Target, the tRNA threonylcarbamoyladenosine biosynthesis protein TsaE from Flavobacteriales (possibly one domain of it): MIIEIENESALKQAAEKLISTYGLGVYAFKGDMGAGKTTFIRNILHYIGISDFEGSPTFAIIQCYGGTNLIYHLDCYRIENQAEGFDIGLFELFTDSAYFFIEWPEKIESFLPTNVIWVYIRKEENSEKRIIEITHDNQP

Starting binder, a 90-residue minibinder: MASNKTAEEILDDFEKQFKKERKKAKAARKEAKKDGDDDEVEKVAWVFVVAFMRLTRNAAKDLAAAKADDDDKFEKLTKKFARIARKLYR

Computed backbone of the complex, before any changes:
């Protein structure tokens, strides 16, 4: 699924379509810094009913929001030297019924389940337009 | 062995376990900082994040089983935990 984003209204509609299509699960957001990953996640959270978005949790790694369902927002940007020796059951946690919105998912790719919703965001050259590509299979 | 715990009991257990994990993480971070071990500081923060996720998942499951699906204390505690994770990483 490919969506062109020219303005905030289109971004809100994309967030609605994404969540209404896939529901609970692990959403992995790929794209360069400044591509709009965090802004899109804000619109997703707003659609789900979260009005107190606290920004990207870059330094905290994680934010959690309550409500009808648990919502985790992870930003793995600053993870540099995580050893594979972390046998802490992270993979199992991602299989539970919740929303997981993950920025910089390549930093923890070995812990992700096989049914991740991949969200790739890129900015078009010399434009404020964004392209959002969504895939629902474990294609690296 | 199905739990008939009240929401109050579930949340008290959740807060107690979180405080235990916070104390453990703060001590480990202090030691890693003293040793100048930046990799260990990152590991301590990550271990706490995973413990946080596990504790919130378990509490949410217990609350759902007890049919306690609207609890401001749960939300406040999860926000507090996330703020502490930020401090541990910095």
């Amino acid at each position: 699924m490919i969506i062109e984003i020219e303005n905030e209204s289109a971004l809100k509609q994309a967030a609605e379509k994404l969540i209404s299509t896939y529901g609970l699960g692990v959403y992995a957001f790929k794209g360069d810094m400044g591509a709009g990953k965090t802004t899109f996640i804000r619109n997703i959270l707003h659609y789900i009913g979260i009005s107190d978005f606290e920004g990207s949790p870059t330094f905290a790694i994680i934010q959690c929001y309550g409500g009808t369902n648990l919502i985790y927002h992870l930003d793995c940007y600053r993870i540099e030297n995580q050893a594979e020796g972390f046998d802490i059951g992270l993979f199992e946690l991602f299989t539970d019924s919740a929303y997981f919105f993950i920025e910089w998912p390549e930093k923890i790719e070995s812990f992700l389940p096989t049914n991740v919703i991949w969200v790739y965001i890129r900015k078009e050259e010399n434009s404020e337009k964004r392209i959002i590509e969504i895939t629902h299979d474990n294609q690296p | 062995m199905a739990s008939n715990k009240t929401a109050e009991e579930i949340l008290d257990d959740f807060e107690k376990q979180f405080k235990k994990e916070r104390k453990k993480a703060k001590a480990a971070r202090k030691e890693a900082k003293k040793d100048g071990d930046d990799d260990e500081v990152e590991k301590v923060a990550w271990v706490f994040v995973v413990a946080f996720m596990r504790l919130t998942r378990n509490a949410a499951k217990d609350l759902a089983a007890a049919k306690a699906d609207d609890d401001d204390k749960f939300e406040k505690l999860t926000k507090k935990f996330a703020r502490i994770a930020r401090k541990l990483y910095r």

Every structure and every binding outcome described here was generated by a prediction model, and none was measured.

The binder met the target mainly through its second helix, with its third helix and C-terminal tail alongside. The centre of the target site was greasy: Ile61, Ile62, Tyr72, Ile79, Phe86, Ile88, Leu90, Leu93 and Phe100. Around it lay polar and acidic ground, with Asp52 and Glu54 on one side, Glu80, Asn81 and Gln82 on another, and Glu92 and Asp96 near a third. In the starting design, the binder's Trp46, Val49, Val50, Phe52 and Met53 covered the greasy centre. Its Arg57 and Lys79 paired with the target's Asp96 and Asp52, and its Asp39 and Glu42 bonded around Asn81.

## Design 1: R57Y + A60V + A82L

The R57Y + A60V + A82L variant was a predicted drop, binding the target far worse than the starting design. In that design, Arg57 packed on the target's Leu93 and Asp96 and formed a salt bridge with Asp96. Ala60 packed on the target's Leu70, and Ala82 lay near Ala60, Ile62 and Gln63 with little real contact. With the swaps in place, the model reached no reliable placement, so no new contacts could be read. Tyrosine carries no positive charge to pair with Asp96, which may have contributed, but the three swaps were not separated. The starting design remained the working design.

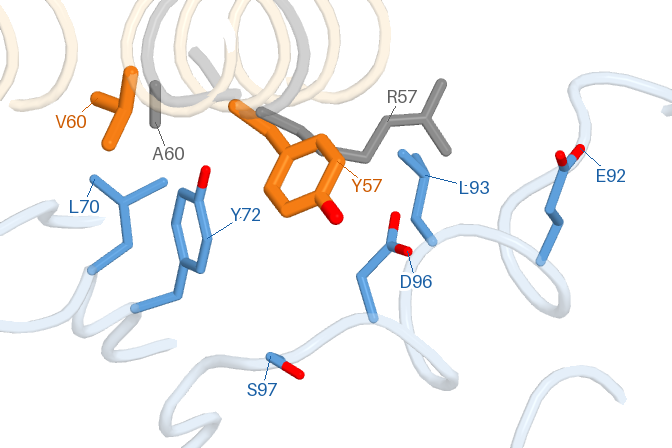
Close-up of R57Y and A60V, the variant laid onto the earlier pose, with the old side chains gray, the new ones orange and target residues including Leu70, Leu93 and Asp96 blue. Only one of the repeated predictions is pictured each time, with dashes for its possible hydrogen bonds; the text goes by what most predictions agree on, which may be fewer bonds.

## Design 2: R29Y + D39M + W46L

R29Y + D39M + W46L likely made the binder, relative to the working design, a tighter binder. Residue 29 had no steady target contact before or after. Asp39 gave up a hydrogen bond to the target's Asn81, and Met39 packed on Gln82 instead. Trp46 had spread over the target's Ile61, Ile79, Phe86, Leu90 and Ile108, whereas Leu46 touched only Ile79 and Ile88. The pose also shifted: Glu42 gained contacts with Gln82, Val50 reached Leu90, and Tyr89 lost its contacts with Arg78. The binder's Glu75 no longer sat close to the target's Asp52, and relief of that like-charge clash may have helped. All three swaps were carried forward.

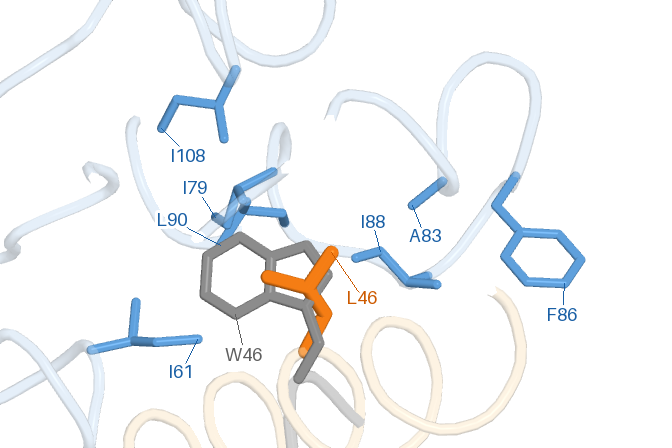
Close-up of W46L, with target residues including Ile61, Ile79, Phe86, Ile88 and Leu90 drawn.

## Design 3: E42Q + K43P + V50I + Y89Q

In summary, E42Q + K43P + V50I + Y89Q was predicted to be a neutral change. Glu42 had packed on the target's Ile79, Glu80 and Gln82 and bonded to the backbone of Glu80, Gln82 and Ala83; Gln42 packed only on Ile61. Pro43 kept just a trace of Lys43's contact with Phe86. Ile50 exchanged Leu90 for Gly89 while staying on Leu93. Gln89 still packed on Ala60 and added a hydrogen bond to the backbone of Ile62. In a shifted pose, the binder's Met53 also reached the target's Glu92 and Asp96, while Met39 lost Gln82 and Leu46 lost Ile79. The new contacts may roughly have paid for the lost ones. The working design was left unchanged.

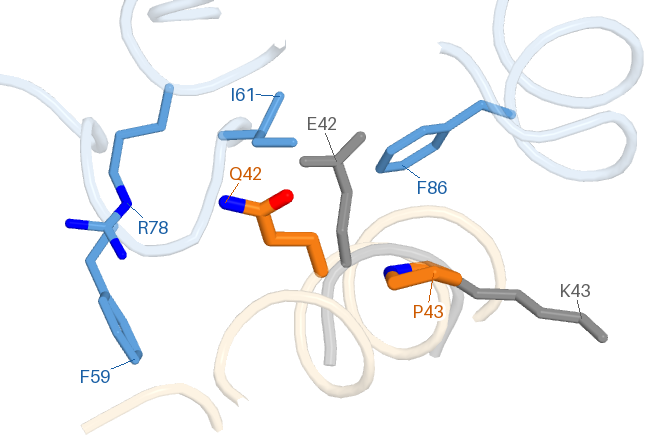
Close-up of E42Q and K43P, the old binder laid onto the new pose, with target Phe59, Ile61, Arg78 and Phe86 drawn.

## Design 4: D38K + M39K + E42D + Y89F

For binding to the target, D38K + M39K + E42D + Y89F was predicted to be beneficial. Asp38 had barely met the target's Gln82; Lys38 bonded to the backbone of Arg78 and packed on Glu80. Residue 39 moved its packing from Gln82 to Asn81. Asp42 kept a hold on Ile79, bonded to the backbone of Glu80 and Asn81, and added a hydrogen bond to Asn81 itself. Tyr89 had packed on the target's Ala60, while Phe89 made a backbone hydrogen bond to Arg78. A positive Lys38 beside the acidic Glu80 was one plausible source of the gain, though no swap was tested alone. This became the new working design.

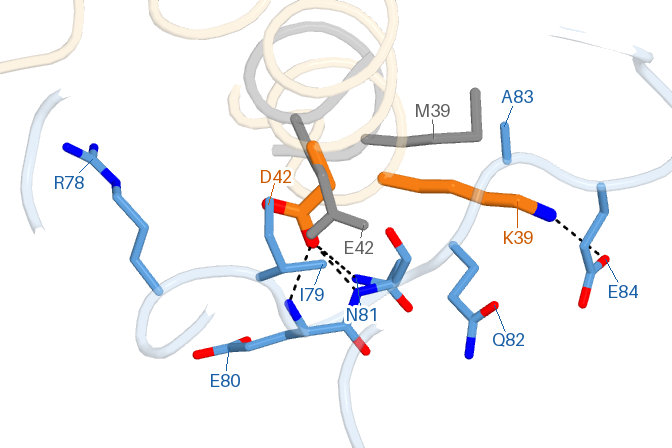
Close-up of E42D and M39K, with target residues including Ile79, Glu80, Asn81 and Gln82 drawn.

## Design 5: K39E + A45E + F52W + M53K

Together, K39E + A45E + F52W + M53K did this to the binder: they lowered its predicted affinity by a large margin. Before the swaps, Met53 packed on the target's Ile62, Tyr72, Leu90, Leu93 and Phe100 and made a backbone hydrogen bond to Tyr72. Phe52 covered Ile62 and Cys64, Ala45 sat lightly by Ile61 and Ile79, and Lys39 packed on Asn81. The model found no dependable pose for the variant. Lysine at 53 would put a charge among greasy side chains, a likely cost, although the other swaps may have shared the blame. None was kept.

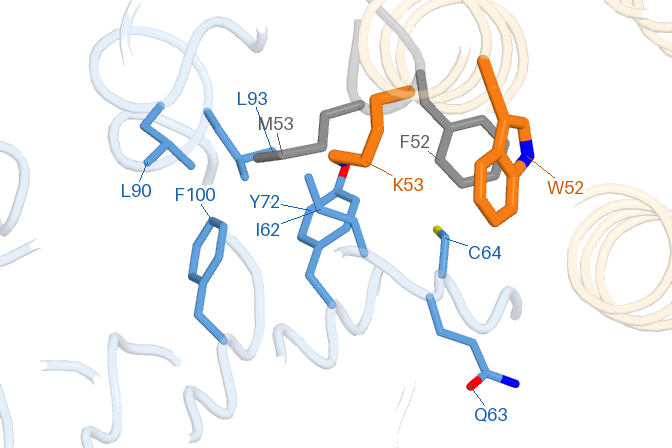
Close-up of M53K and F52W, with target residues including Ile62, Cys64, Tyr72, Leu93 and Phe100 drawn.

## Design 6: K39D + T56S + K79R

The K39D + T56S + K79R variant was another predicted drop, binding the target far worse. Asp39 still packed on the target's Asn81 and gained a hydrogen bond to it. Thr56 had packed on Cys64 and Tyr72 and bonded to Tyr72; Ser56 touched only Leu70. Arg79 kept Lys79's salt bridge with Asp52, added one with Glu54, and packed on Glu54 and Tyr65. Elsewhere, the binder's Arg54 gained a salt bridge with Glu92, while Lys38 lost its bond to the backbone of Arg78. The loss of Thr56's contacts may have hurt, but the contacts as a whole did not explain so large a fall. The working design stood.

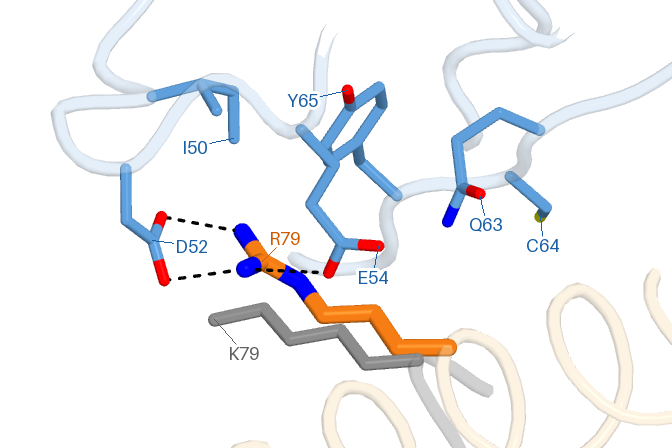
Close-up of K79R, with target residues including Asp52, Glu54, Cys64 and Tyr65 drawn.

## Design 7: L46V + R57Y + K79P

L46V + R57Y + K79P likely made the binder, relative to the working design, a much looser binder. Leu46 had packed on the target's Ile79 and Ile88. Arg57 had formed salt bridges with Glu92 and Asp96, and Lys79 had both packed on and paired with Asp52. No trustworthy pose emerged for the variant. Two positive charges facing acidic target residues were removed at once, which probably mattered, but the share owed to each swap stayed unknown. The swaps were dropped.

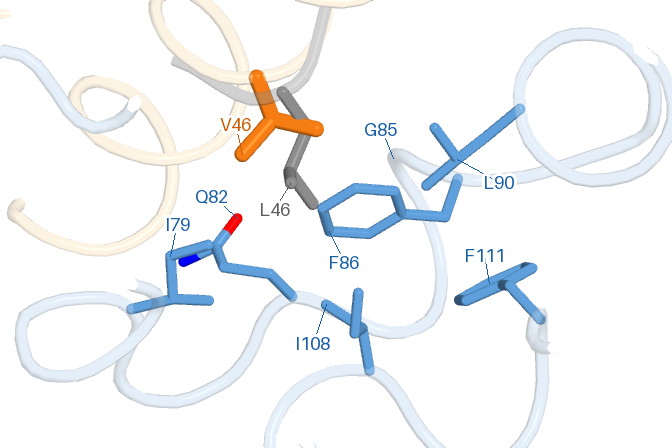
Close-up of L46V, with target residues including Ile79, Phe86, Leu90 and Ile108 drawn.

## Design 8: K39Y + V50A + R83E

In summary, K39Y + V50A + R83E was a neutral change by prediction. Tyr39 kept Lys39's packing on the target's Asn81 and added Ala83. Val50 had covered Ile88, Gly89, Leu90 and Leu93, of which Ala50 kept only Leu90. Arg83 lost its salt bridge with Glu54, and Glu83 found no steady partner. Leu46 also let go of Ile88, while the binder's Arg54 gained a hydrogen bond to that residue's backbone. The small gains may have balanced the thinner greasy contact. The working design was not replaced.

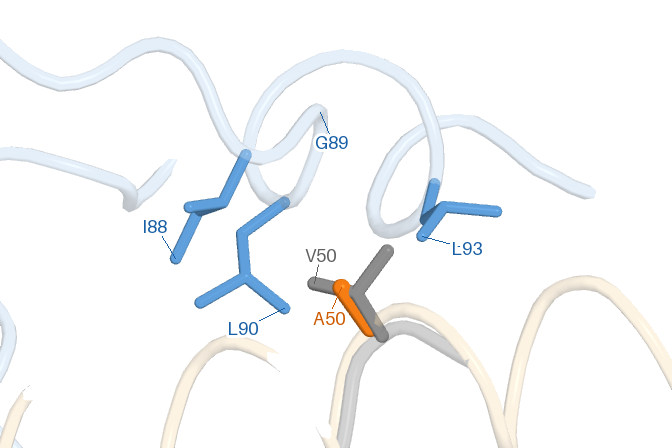
Close-up of V50A, with target Ile88, Gly89, Leu90 and Leu93 drawn.

## Design 9: K39N + K43F + A85W

For binding to the target, K39N + K43F + A85W was predicted to be detrimental. Phe43 kept the packing on the target's Phe86 and added Ile88. Asn39, however, only grazed Glu80, Asn81 and Gln82, and Trp85 met Ile62 just as lightly. The binder's Asp42 lost its packing on Asn81 and its bond to that residue's backbone, and Arg54 lost Leu93. Thr56 gained Leu70. Weaker polar contact around Asn81 may have outweighed the extra greasy contact at 43. The earlier residues were retained.

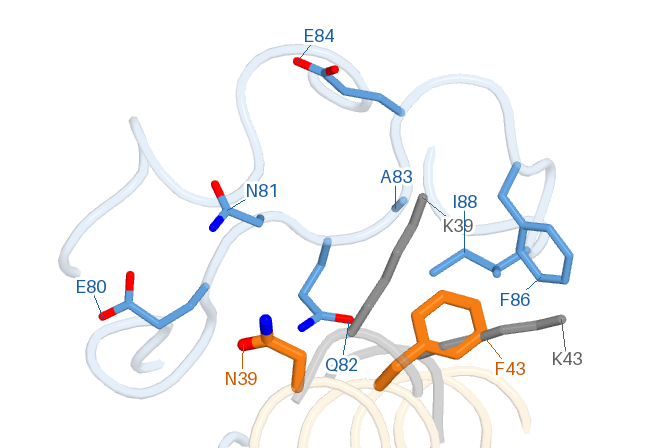
Close-up of K43F and K39N, with target residues including Asn81, Gln82, Phe86 and Ile88 drawn.

## Design 10: V49H + V50P + F74I

Here is what V49H + V50P + F74I did to the binder: it lowered predicted affinity sharply. Val49 had packed on the target's Ile61 and Ile62, Val50 on Ile88, Gly89, Leu90 and Leu93, and Phe74 on Leu70. The variant gave no pose firm enough to read. Since alanine at 50 had been tolerated in Design 8, lost bulk there was a less likely cause than proline's tendency to disrupt a helix. His49 and Ile74 could not be cleared, however. The working design continued.

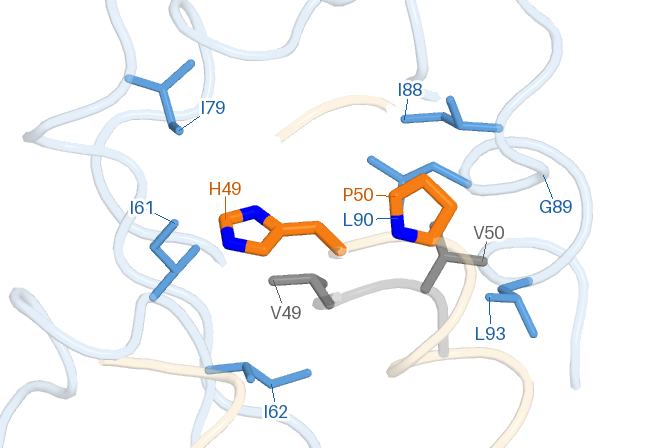
Close-up of V50P and V49H, the variant laid onto the earlier pose, with target residues including Ile61, Ile62, Ile88 and Leu90 drawn.

## Design 11: K39D + D42S + A60Q + R90D

The K39D + D42S + A60Q + R90D variant brought no predicted gain and no loss. Asp39 still packed on the target's Asn81. Ser42 kept Ile79 and the bond to the backbone of Glu80, but lost every contact with Asn81. Gln60 stayed on Leu70 and added a hydrogen bond to the backbone of Thr68. Arg90 had packed on Phe59, whereas Asp90 touched nothing steadily. Lys38 also lost its bond to the backbone of Arg78. The new bond from Gln60 may have offset part of what Ser42 gave up. K39D was tolerated in this company, so it was unlikely to account alone for the fall in Design 6. The working design was unchanged.

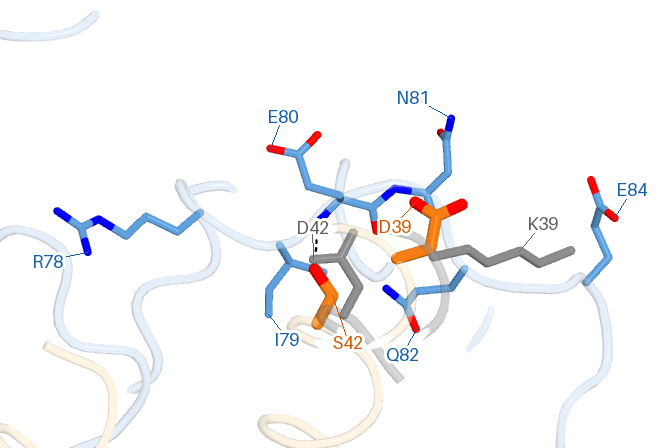
Close-up of D42S and K39D, with target residues including Ile79, Glu80, Asn81 and Gln82 drawn.

## Design 12: K38M + A45V + F74S + E75R

K38M + A45V + F74S + E75R likely made the binder, relative to the working design, a looser binder. Met38 lost Lys38's packing on the target's Glu80 and its bond to the backbone of Arg78, and merely brushed Asn81. Val45 did gain packing on Ile61 and Ile79. Phe74 had packed on Leu70, but Ser74 made no steady contact. Residue 75 stayed marginal, moving from Gly66 to Thr68, and Lys79 lost its salt bridge with Asp52. Serine is too small and polar to replace phenylalanine against Leu70, a probable part of the loss. The swaps were set aside.

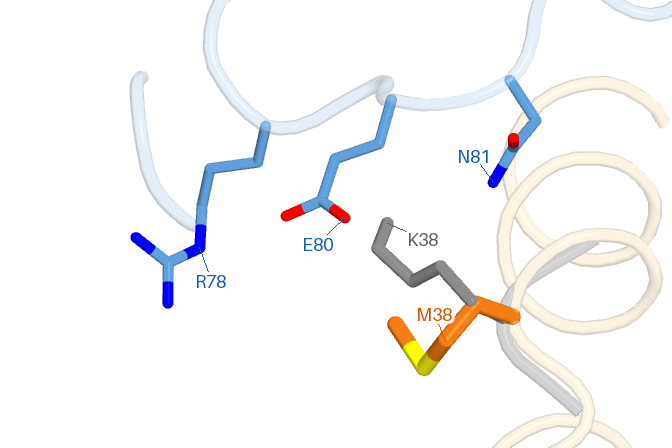
Close-up of K38M, with target Arg78, Glu80 and Asn81 drawn.

## Design 13: K39S + F52D + R86N

In summary, K39S + F52D + R86N was predicted to be a neutral change. Ser39 lost Lys39's contact with the target's Asn81, and the binder's new Asp52 lost Phe52's packing on Ile62 and Cys64. Arg86 had paired with Glu54 and packed on Ala60; Asn86 instead packed on Cys64 and bonded to its backbone. The binder sat in a different pose, so a residue-by-residue comparison explained little, and the result said nothing firm about an acid at 52 in the original pose. The working design was kept.

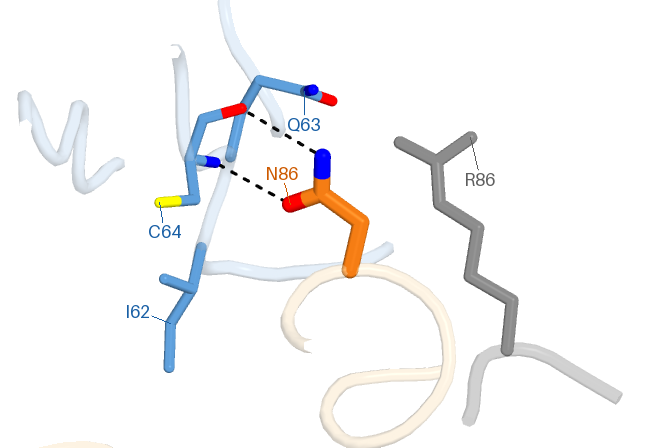
Close-up of R86N, the old binder laid onto the new pose, with target Ile62, Gln63 and Cys64 drawn.

## Design 14: D42E + R83F + F89Y

For binding to the target, D42E + R83F + F89Y was predicted to be detrimental. Glu42 kept Asp42's packing on the target's Ile79 and Asn81 and its bonds to the backbone of Glu80 and Asn81. It lost the further hydrogen bond to Asn81 and now packed on Glu80. Phe83 lost Arg83's salt bridge with Glu54. Tyr89 packed on Ile61 but gave up the backbone bond to Arg78, and Lys38 lost both Arg78 and Glu80. Glu42 pressed against the like-charged Glu80 may have been part of the cost. Asp42, Arg83 and Phe89 stayed in place.

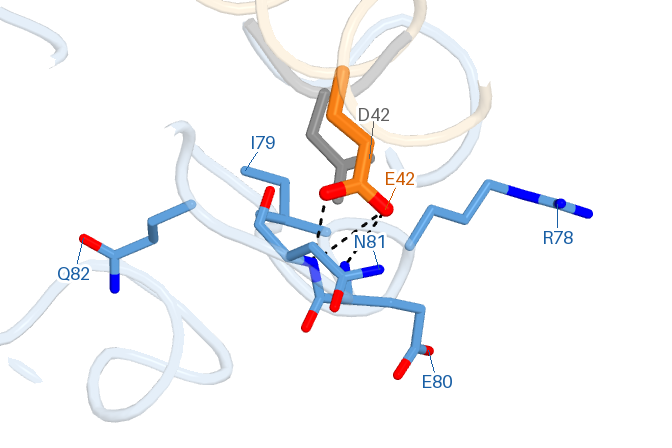
Close-up of D42E, with target residues including Ile79, Glu80, Asn81 and Gln82 drawn.

## Design 15: A82R + A85N + L88M

Here is what A82R + A85N + L88M did to the binder: it raised predicted affinity by a large margin. Ala82 had packed only on the target's Gln63. Arg82 formed salt bridges with Asp52 and Glu54, packed on Glu54, Gln63, Cys64 and Tyr65, and bonded to the backbone of Cys64, while its own backbone bonded to Gln63. Asn85 touched the target only lightly, and residue 88 not steadily at all. Glu75 gained Gly67 and Phe89 gained Ile61, while Lys79 lost its salt bridge with Asp52. A positive side chain between two acids was the likeliest source of the gain, though the swaps came together. All three entered the working design.

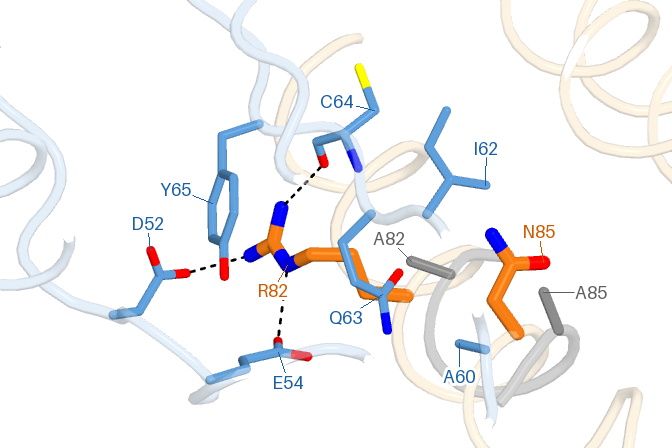
Close-up of A82R and A85N, with target residues including Asp52, Glu54, Gln63, Cys64 and Tyr65 drawn.

## Design 16: K38E + V47L + R82V + N85M

The K38E + V47L + R82V + N85M variant showed no predicted gain and no loss. Val82 kept only the packing on the target's Gln63, losing both salt bridges. Glu38 barely met Asn81, Leu47 packed on Ile88, and Met85 stayed marginal. Lys79, however, formed salt bridges with Asp52 and Glu54, and Arg86 packed on Ala60. Lys79 may thus have taken over part of Arg82's charge pairing. The working design was not displaced.

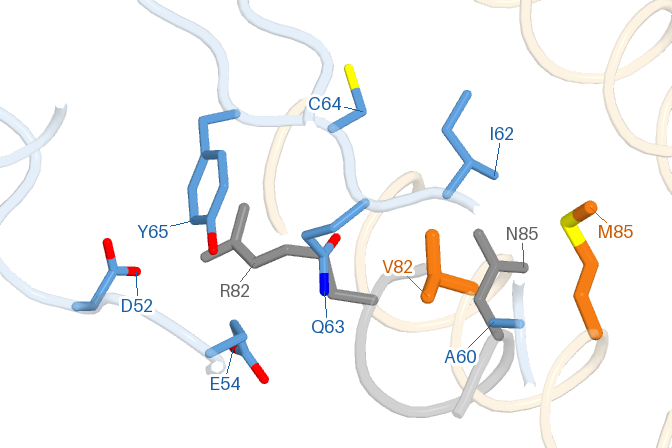
Close-up of R82V and N85M, with target residues including Asp52, Glu54, Gln63 and Cys64 drawn.

## The best design and what the target favored

The best design overall was the working design set by A82R + A85N + L88M, predicted to bind far better than the starting one: MASNKTAEEILDDFEKQFKKERKKAKAAYKEAKKDGDKKEVDKVALVFVVAFMRLTRNAAKDLAAAKADDDDKFEKLTKKFRRINRKMFR

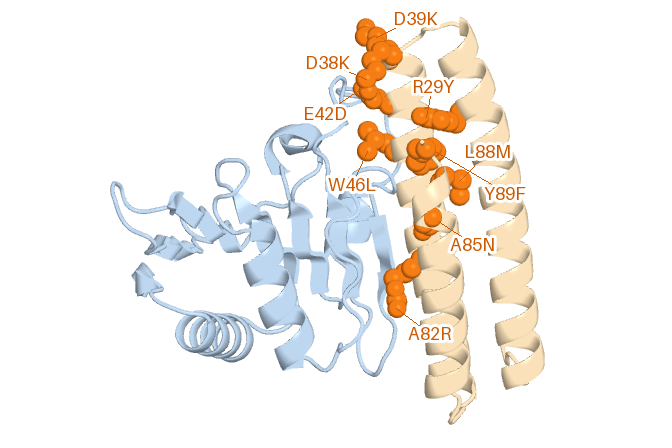
The whole final complex, with the target pale blue, the binder pale orange and the side chains that differ from the start shown as orange spheres.

The predictions favored a greasy face on the binder's second helix. Leu46, Val49, Val50, Phe52 and Met53 covered the target's central patch, and Met53 had the broadest contact. Leucine at 46 served in place of tryptophan, and position 50 tolerated alanine. Charge at 53 and proline at 50 were best avoided, though both failed in company. Phe74 suited Leu70, since both designs that replaced it were predicted to do worse.

Around that patch, the target favored charge matched to its acids. Arg57 faced Glu92 and Asp96, and both designs with tyrosine there fell far. Positive side chains at 79 and 82 suited Asp52 and Glu54, although Design 16 suggested that Arg82 was replaceable when Lys79 could pair instead. Near Glu80 and Asn81, Lys38 and a short Asp42 did well together. Glu42 looked less suitable, while serine at 42 and glutamate at 38 were tolerated in combination. Position 39 accepted several side chains, and Thr56, bonded to Tyr72, was prudent to keep.